The target was an archaeal molybdopterin synthase sulfur carrier subunit, a small protein that delivers sulfur during molybdenum cofactor synthesis. Its binding site lay across an exposed β-sheet face, the flanking loops and short helices, and the C-terminal tail. The starting design was an 81-residue minibinder that presented three strands to this surface.

Target sequence: MRVTVRFFAVYRDIAGGKEQQIEFDAHASVETLLEALFRRSPRLRQEIVDDDGNLREYVGVLANGRHVRDLKGLPTPLADGDVVSLFPPVAGGTP

Starting binder sequence: MKKIYKLIKEIEKFAEENGLVFEYVLNDADPENPAIFAAVYEEKNPALVVAHAYSSKGEDSVIEGLEKVLKKAKKYVKAKQ

Predicted starting complex, target first:
Amino acid sequence: MRVTVRFFAVYRDIAGGKEQQIEFDAHASVETLLEALFRRSPRLRQEIVDDDGNLREYVGVLANGRHVRDLKGLPTPLADGDVVSLFPPVAGGTP
Amino acid sequence: MKKIYKLIKEIEKFAEENGLVFEYVLNDADPENPAIFAAVYEEKNPALVVAHAYSSKGEDSVIEGLEKVLKKAKKYVKAKQ
Repeated sequence: MRVTVRFFAVYRDIAGGKEQQIEFDAHASVETLLEALFRRSPRLRQEIVDDDGNLREYVGVLANGRHVRDLKGLPTPLADGDVVSLFPPVAGGTP
Repeated sequence: MKKIYKLIKEIEKFAEENGLVFEYVLNDADPENPAIFAAVYEEKNPALVVAHAYSSKGEDSVIEGLEKVLKKAKKYVKAKQ
């Protein structure tokens, strides 16, 4: 199965492009996708998760346009052709 | 859904005309329950996010979120002049 990761704003610079495609065996989750991504781009780990492996506050992790907090969180299962979008935190009350 | 697509096009045109980048992820698989994440930022400084919205509570929330994004982007451009 193949999942597309899309990078927005400054994550694009860190990742070196607008998107990547990552292939998995039959079972993938947002968590396993992020781990595969972090092996490719270690700097993204520091931006997206804290030292305990928890998602940093206000980081946008969307599966097919819905934030994982509205789904099952990091264990959210992924299917072939899914798109995961990554947005850096933006300050509340952005002018 | 027609108003959502119209707003997206309007924001795309506004951003292009003003040196901004508009990006969004629209979930329209169920037209009765759409969701969107949308952001506008400076093309030459993508750390400067001018406006953003995440709206996941149906068509009206998506429309409201897009309208807020456009309004904030317009306010930002006016303040630059």

All structures and changes in binding described here were computed, and none was checked by measurement. Every substitution was in the binder, and each mutant was built on and compared with the current lead, initially the starting design.

Val25Asn was predicted to hurt binding. Val25, on the first strand, had rested against target Phe8, Gly65 and Phe87, whereas the mutant could not be placed reliably on the target. A polar amide probably suited this aromatic patch poorly, since burying it costs hydrogen bonds to water.

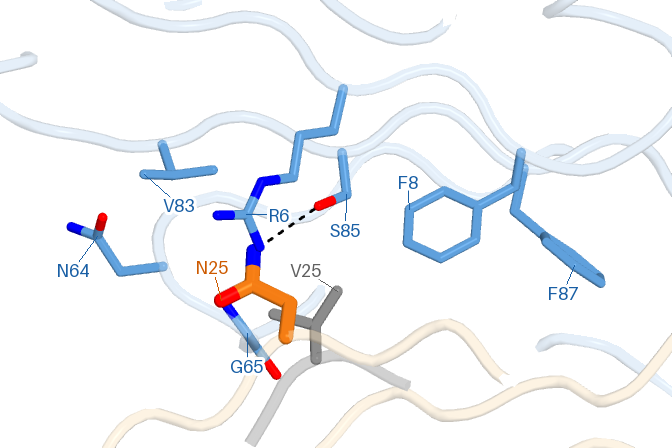
Val25Asn near target Phe8, Gly65 and Phe87, with the old side chain in gray, the new one in orange and target residues in blue. Dashes in these pictures mark polar contacts in a single prediction; the discussion ignores those that don't recur across predictions.

With Glu23Lys + Asn27His installed, the binder was expected to be far inferior, and its binding mode was uncertain. On the first strand, Glu23 had touched target Phe8 and formed a salt bridge with Arg12, while Asn27 had hydrogen-bonded to the target's Asn64 backbone. Placing lysine opposite arginine was a plausible cause, but the histidine's share could not be separated.

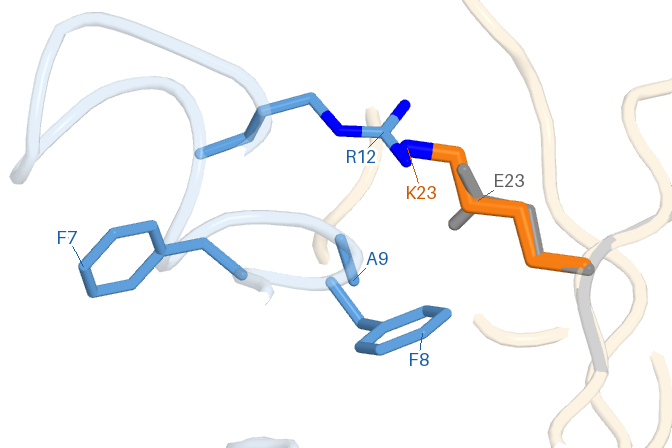
Glu23Lys beside target Phe8, Ala9 and Arg12, with the mutant laid onto the earlier design's pose.

The Ala35Gln + Tyr54Phe change decreased predicted affinity and left no dependable model of the complex. Ala35, on the second strand, had sat against target Arg66. Tyr54, on the third, had touched target Leu62, Arg66 and His67 and hydrogen-bonded to Asp70 and the His67 backbone. Phenylalanine lacks the hydroxyl for such bonds, and glutamine may have crowded a spot that fitted alanine.

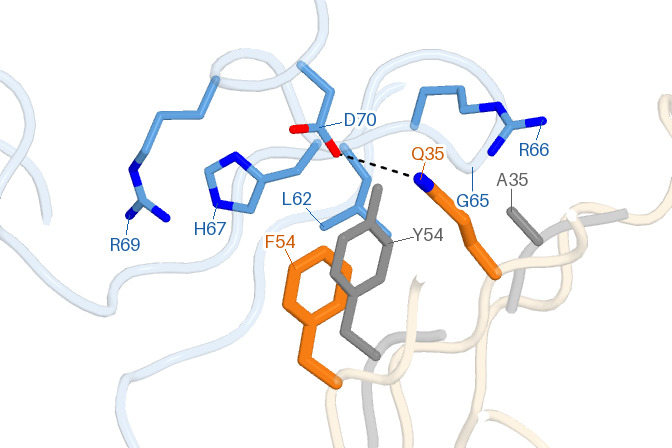
Ala35Gln + Tyr54Phe with target Leu62, Arg66, His67 and Asp70.

Ala35Pro + Val50Asp appeared in the predictions to hurt binding severely, with no well-defined pose. Ala35 had contacted target Arg66, while Val50, on the third strand, had no steady partner on the target. Proline removes a backbone hydrogen-bond donor and aspartate is a poor strand former, so either could have disturbed the binder's own sheet.

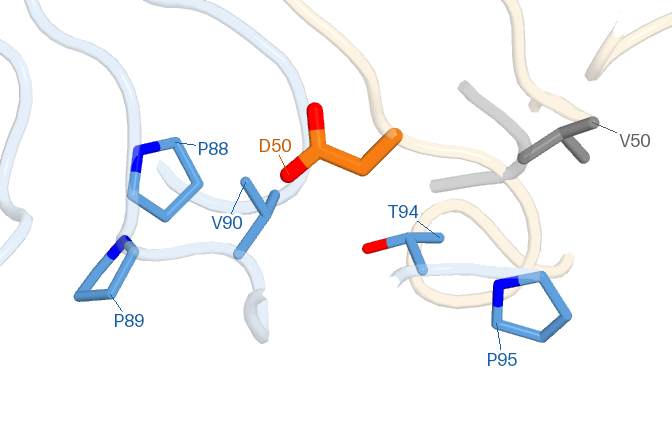
Val50Asp near target Pro88, Pro89 and Val90, with the mutant laid onto the earlier design's pose.

With His52Gln, the binder was predicted to be far superior, and this mutant became the current lead. His52, on the third strand, had leaned on target Val90 and Thr94. Glutamine gave up Thr94, kept Val90 and added a hydrogen bond to the Pro88 backbone. Its flexible amide probably reached a carbonyl that the rigid ring had not.

The rest of the interface adjusted too. Binder Glu23 gained a hydrogen bond to the target's Ala9 backbone, Val25 traded target Gly65 for Leu62, Asn27 picked up Gly65, and Tyr54 left Leu62.

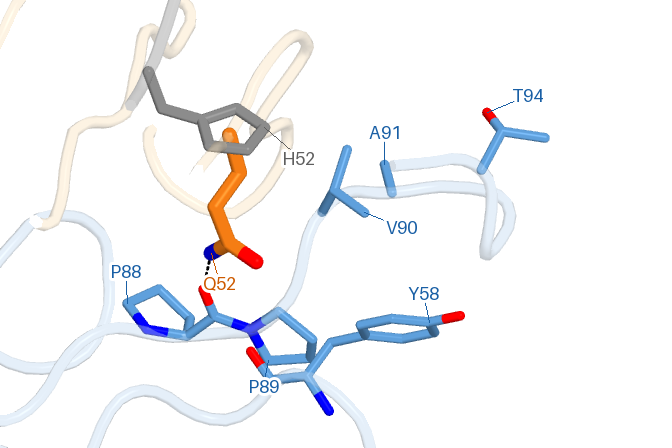
His52Gln with target Tyr58, Pro88, Val90 and Thr94.

Phe37Leu + Gln52Leu sharply decreased computed affinity. Phe37, on the second strand, had spanned target Gly60, Leu62, His67 and Phe87, but the smaller leucine reached only Leu62 and Phe87. Leu52 touched target Phe87 and Val90 but could not hydrogen-bond to Pro88. Binder Glu23 also lost its bond to target Ala9, and Val25 slipped off Leu62 and Phe87. Reduced aromatic coverage and the missing amide may both have mattered.

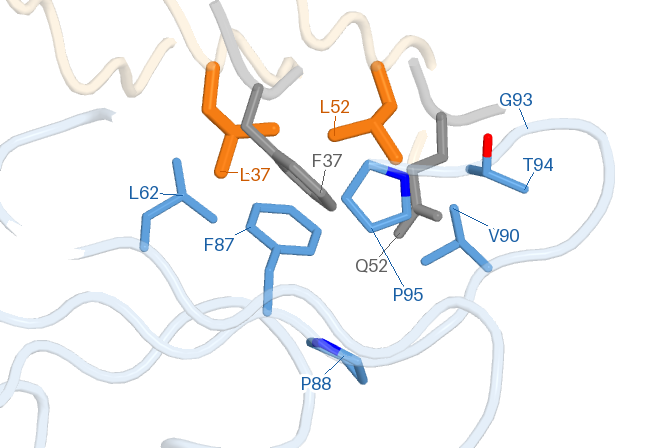
Phe37Leu + Gln52Leu with target Leu62, Phe87, Pro88 and Val90.

Glu32Lys + Asn33Asp seemed binding-neutral in the model. Loop position 32 had no steady target contact with either charge. Asp33 kept the backbone hydrogen bond that Asn33 had made to target Arg66 and added a salt bridge to it. Such pairs often yield little in exposed loops, where water competes for both charges.

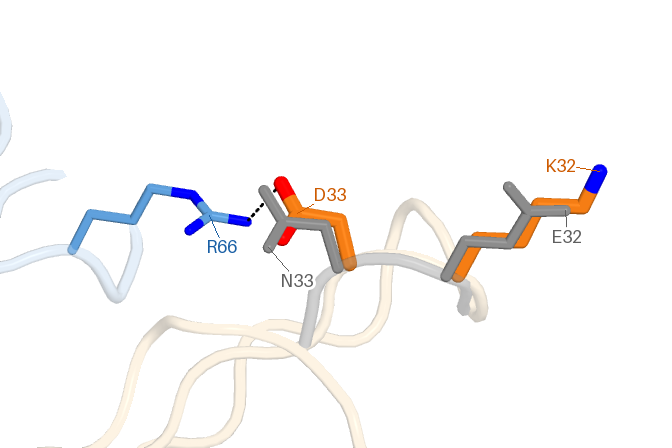
Glu32Lys + Asn33Asp near target Arg66.

With Pro46Phe + Gln52Ile, the binder was expected to be markedly inferior. Pro46, in a loop, had nestled against target Ala9 and Val10, with a backbone-to-backbone hydrogen bond to Val10. Phenylalanine lay against Ala9, Arg12 and Asp13 instead, and both it and neighboring Ala47 lost Val10. Ile52 retained target Val90 without the Pro88 bond. The bulky ring may have displaced the loop, although the loss of glutamine could also have explained the decline.

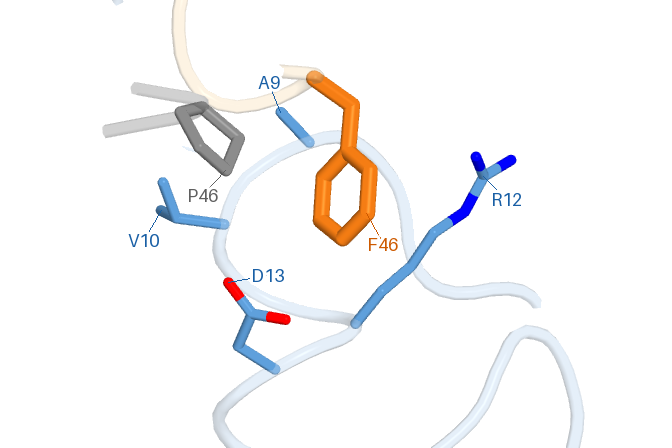
Pro46Phe with target Ala9, Val10, Arg12 and Asp13.

Glu23Asp + Ala47Thr greatly decreased predicted affinity. Asp23 kept the contact with target Phe8 and the salt bridge to Arg12 but lost the bond to the Ala9 backbone, perhaps because it was one carbon shorter. Thr47 touched target Val10 as alanine had, though its branched side chain could have strained the loop. The contact changes were small for so large an effect.

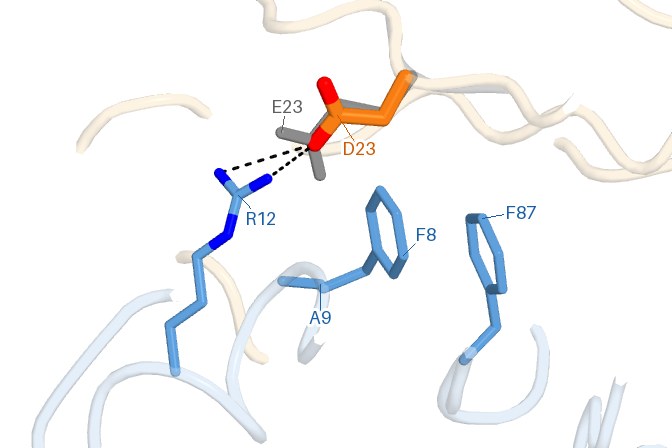
Glu23Asp with target Phe8, Ala9 and Arg12.

Glu23Gln + Pro46Lys was computed to hurt binding. Gln23 preserved the interactions with target Phe8 and Ala9 but, being neutral, lost the Arg12 salt bridge. Lys46 kept proline's contacts, including the backbone bond to target Val10, and gained a salt bridge with Asp13. That new pair apparently did not repay the loss of glutamate's charge, proline's rigidity, or both.

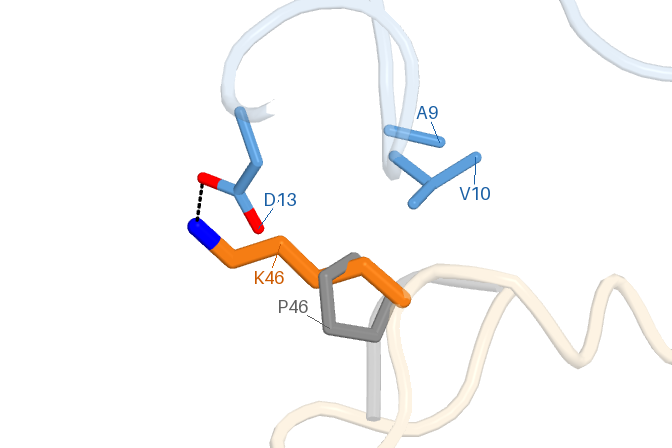
Pro46Lys with target Ala9, Val10 and Asp13.

With Asn33Asp alone, the binder was predicted to be about equivalent. The loop again kept its backbone bond to target Arg66 and gained the salt bridge. This suggested that Glu32Lys had not been masking a benefit in the earlier pairing.

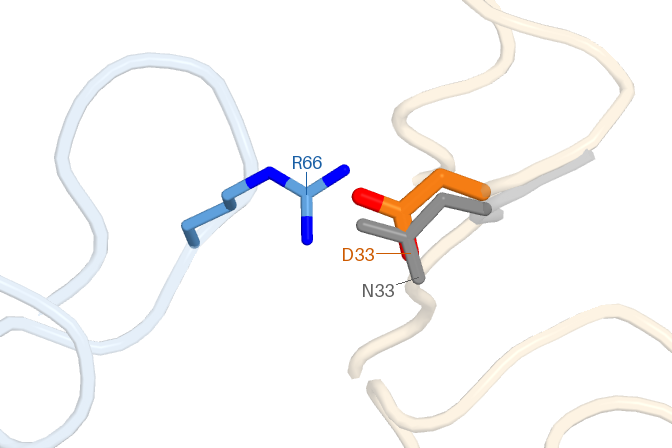
Asn33Asp beside target Arg66.

Lys75Glu did not appreciably alter computed affinity. Neither side chain at this position on the second helix engaged the target steadily. Nearby binder Lys72 lost its contact and hydrogen bond with target Pro95, which suggested that this hold on the end of the tail contributed little.

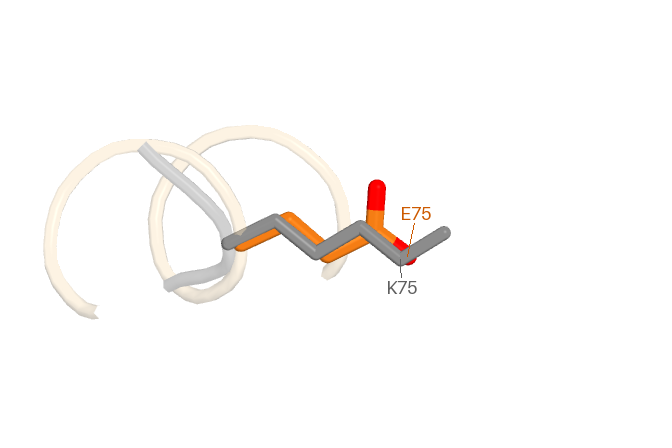
Lys75Glu, with no target residue close enough to be drawn.

Leu48Ile + Ser56Arg was predicted to hurt binding badly. Loop position 48 only grazed target Ala91 before and after. Ser56, in another loop, had hydrogen-bonded to target Asp70, and arginine instead lay against Asp70 and formed a salt bridge. Binder Val49 gained target Pro88, but the Glu23 bond to target Ala9, the Asn27 contact with Gly65 and the Lys72 bond to Pro95 disappeared. The long arginine may have shifted the binder, though a role for isoleucine was not excluded.

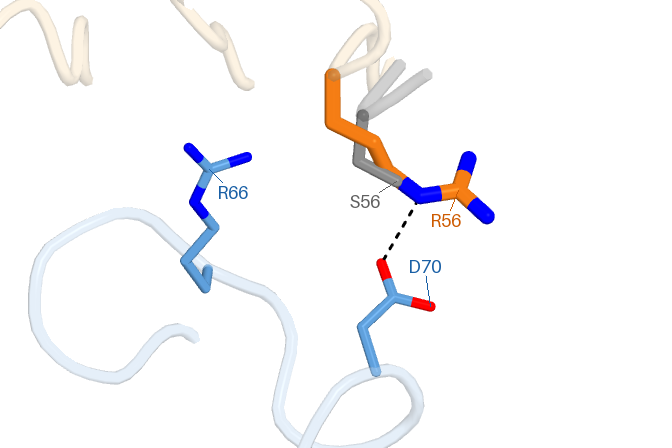
Ser56Arg with target Arg66 and Asp70.

With Lys6Glu, the binder was expected to be essentially equivalent. This position on the first helix made no steady target contact as either residue, which probably explained why reversing its charge mattered so little.

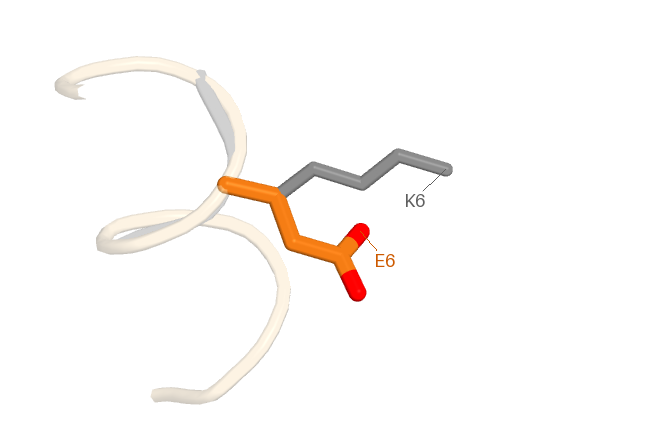
Lys6Glu, with no target residue near enough to be drawn.

Asn33Asp + Ala39Ile increased predicted affinity, and the mutant became the current lead. Asp33 again formed its salt bridge to target Arg66. On the second strand, Ile39 met target Phe87 as alanine had, but with a larger hydrophobic side chain well suited to a strand. Binder Gln52 gained a bond to the target's Tyr58 backbone and lost its Val90 contact. Since Asn33Asp alone had been neutral, isoleucine was the likely source of the gain, perhaps by covering Phe87 more fully.

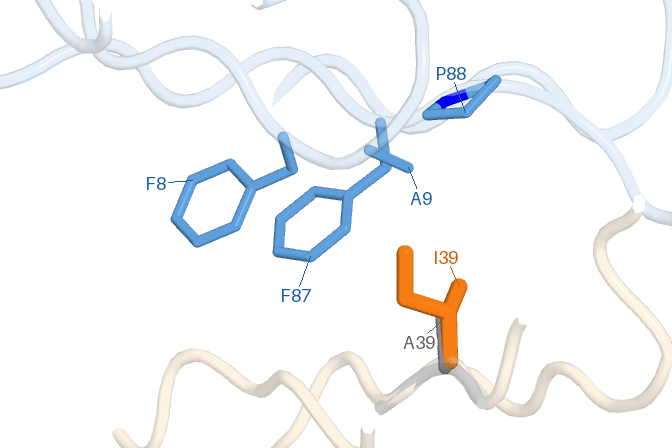
Ala39Ile with target Phe8, Ala9, Phe87 and Pro88.

Lys9Ala seemed neutral for predicted binding. Neither residue at this position on the binder's first helix had a steady target contact. Binder Ala35 lost its contact with target Arg66, apparently at little cost.

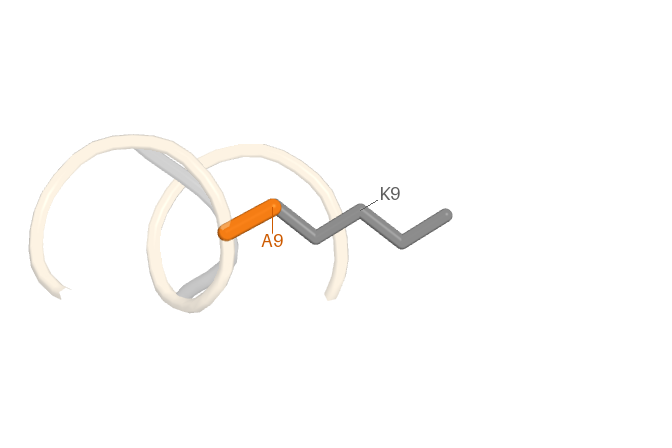
Lys9Ala, with no target residue within drawing distance.

With Glu23Lys + Tyr54Glu, the binder was predicted to be far inferior, and no trustworthy pose emerged. Glu23 had engaged target Phe8, Ala9 and Arg12. Tyr54 had lain against target His67, Arg69 and Asp70, hydrogen-bonding to Asp70 and the His67 backbone. Either substitution could have caused repulsion, lysine with Arg12 or glutamate with Asp70, and the tyrosine ring was gone as well.

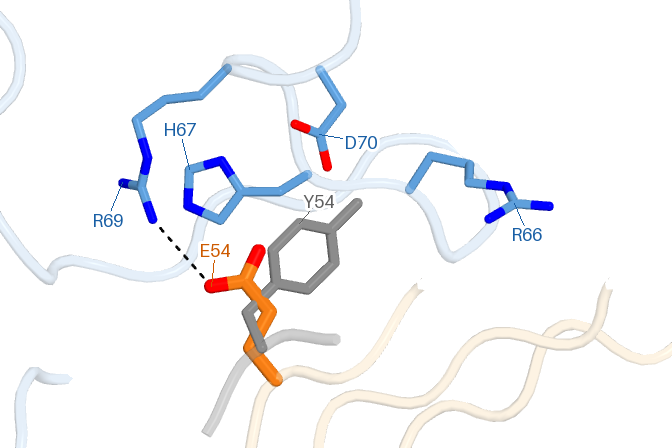
Tyr54Glu with target Arg66, His67, Arg69 and Asp70.

Phe22His + Asp33Glu increased computed affinity, and both substitutions were carried forward. Position 22, on the first strand, had no steady target contact before or after. Glu33 kept the backbone bond to target Arg66 but lost the salt bridge. Elsewhere, binder Gln52 regained target Val90 and Lys72 added a bond to the Thr94 backbone. The contacts at the substituted positions did not explain the gain, and neither change was tried alone.

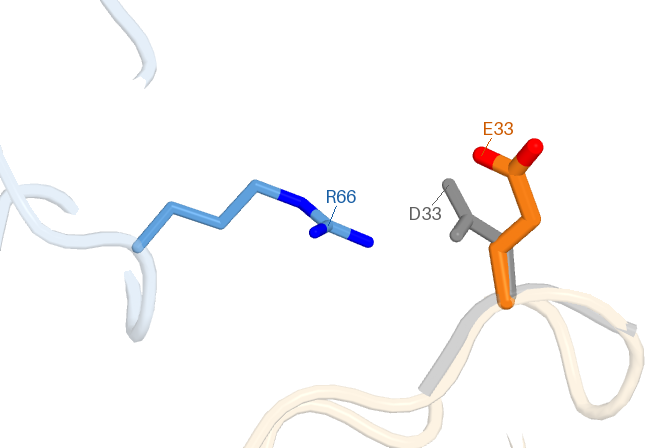
Asp33Glu beside target Arg66.

That mutant was the best design overall, differing from the start by Phe22His + Asn33Glu + Ala39Ile + His52Gln. It was predicted to bind far better than the starting design, with a confidently modelled interface.

Final binder sequence: MKKIYKLIKEIEKFAEENGLVHEYVLNDADPEEPAIFAIVYEEKNPALVVAQAYSSKGEDSVIEGLEKVLKKAKKYVKAKQ

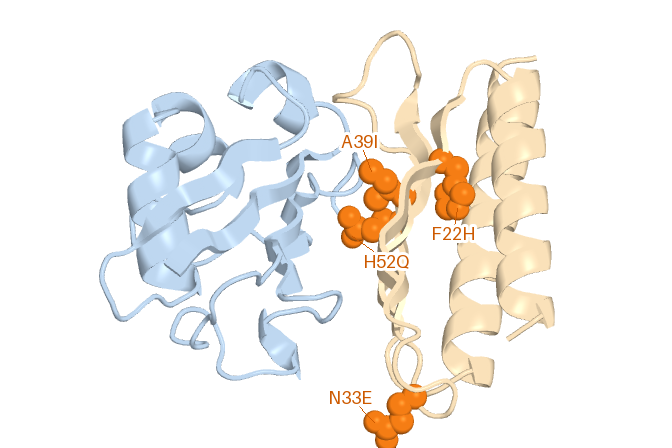
The final complex, with the target in pale blue, the binder in pale orange and side chains that differ from the start as orange spheres.

Taken together, the predictions favored a hydrophobic center over target Phe8, Leu62 and Phe87, supplied by binder Val25, an aromatic Phe37 and the enlarged Ile39. The clearest single gain came from glutamine at binder position 52, whose amide suited the target backbone at Pro88 and, in the final design, Tyr58.

Around that center, the favored designs kept Glu23, with the charge for target Arg12 and the reach for the Ala9 backbone, and the compact Pro46 and Ala47 against target Val10. They also kept Tyr54 and a small, polar Ser56 to hydrogen-bond with target Asp70. These preferences came from paired substitutions and were therefore less certain. Binder position 33 held target Arg66 through its backbone whether asparagine, aspartate or glutamate, and helix positions 6, 9 and 75 tolerated the changes tried.

The predictions argued against asparagine at binder position 25 and, with the same caution about pairs, against aliphatic residues at 52, like charges facing target Arg12 or Asp70, bulky residues at 46 or 56, and poor strand formers in the sheet. An added salt bridge was not enough in itself: filling the hydrophobic center and satisfying the target's backbone were better guides to predicted affinity.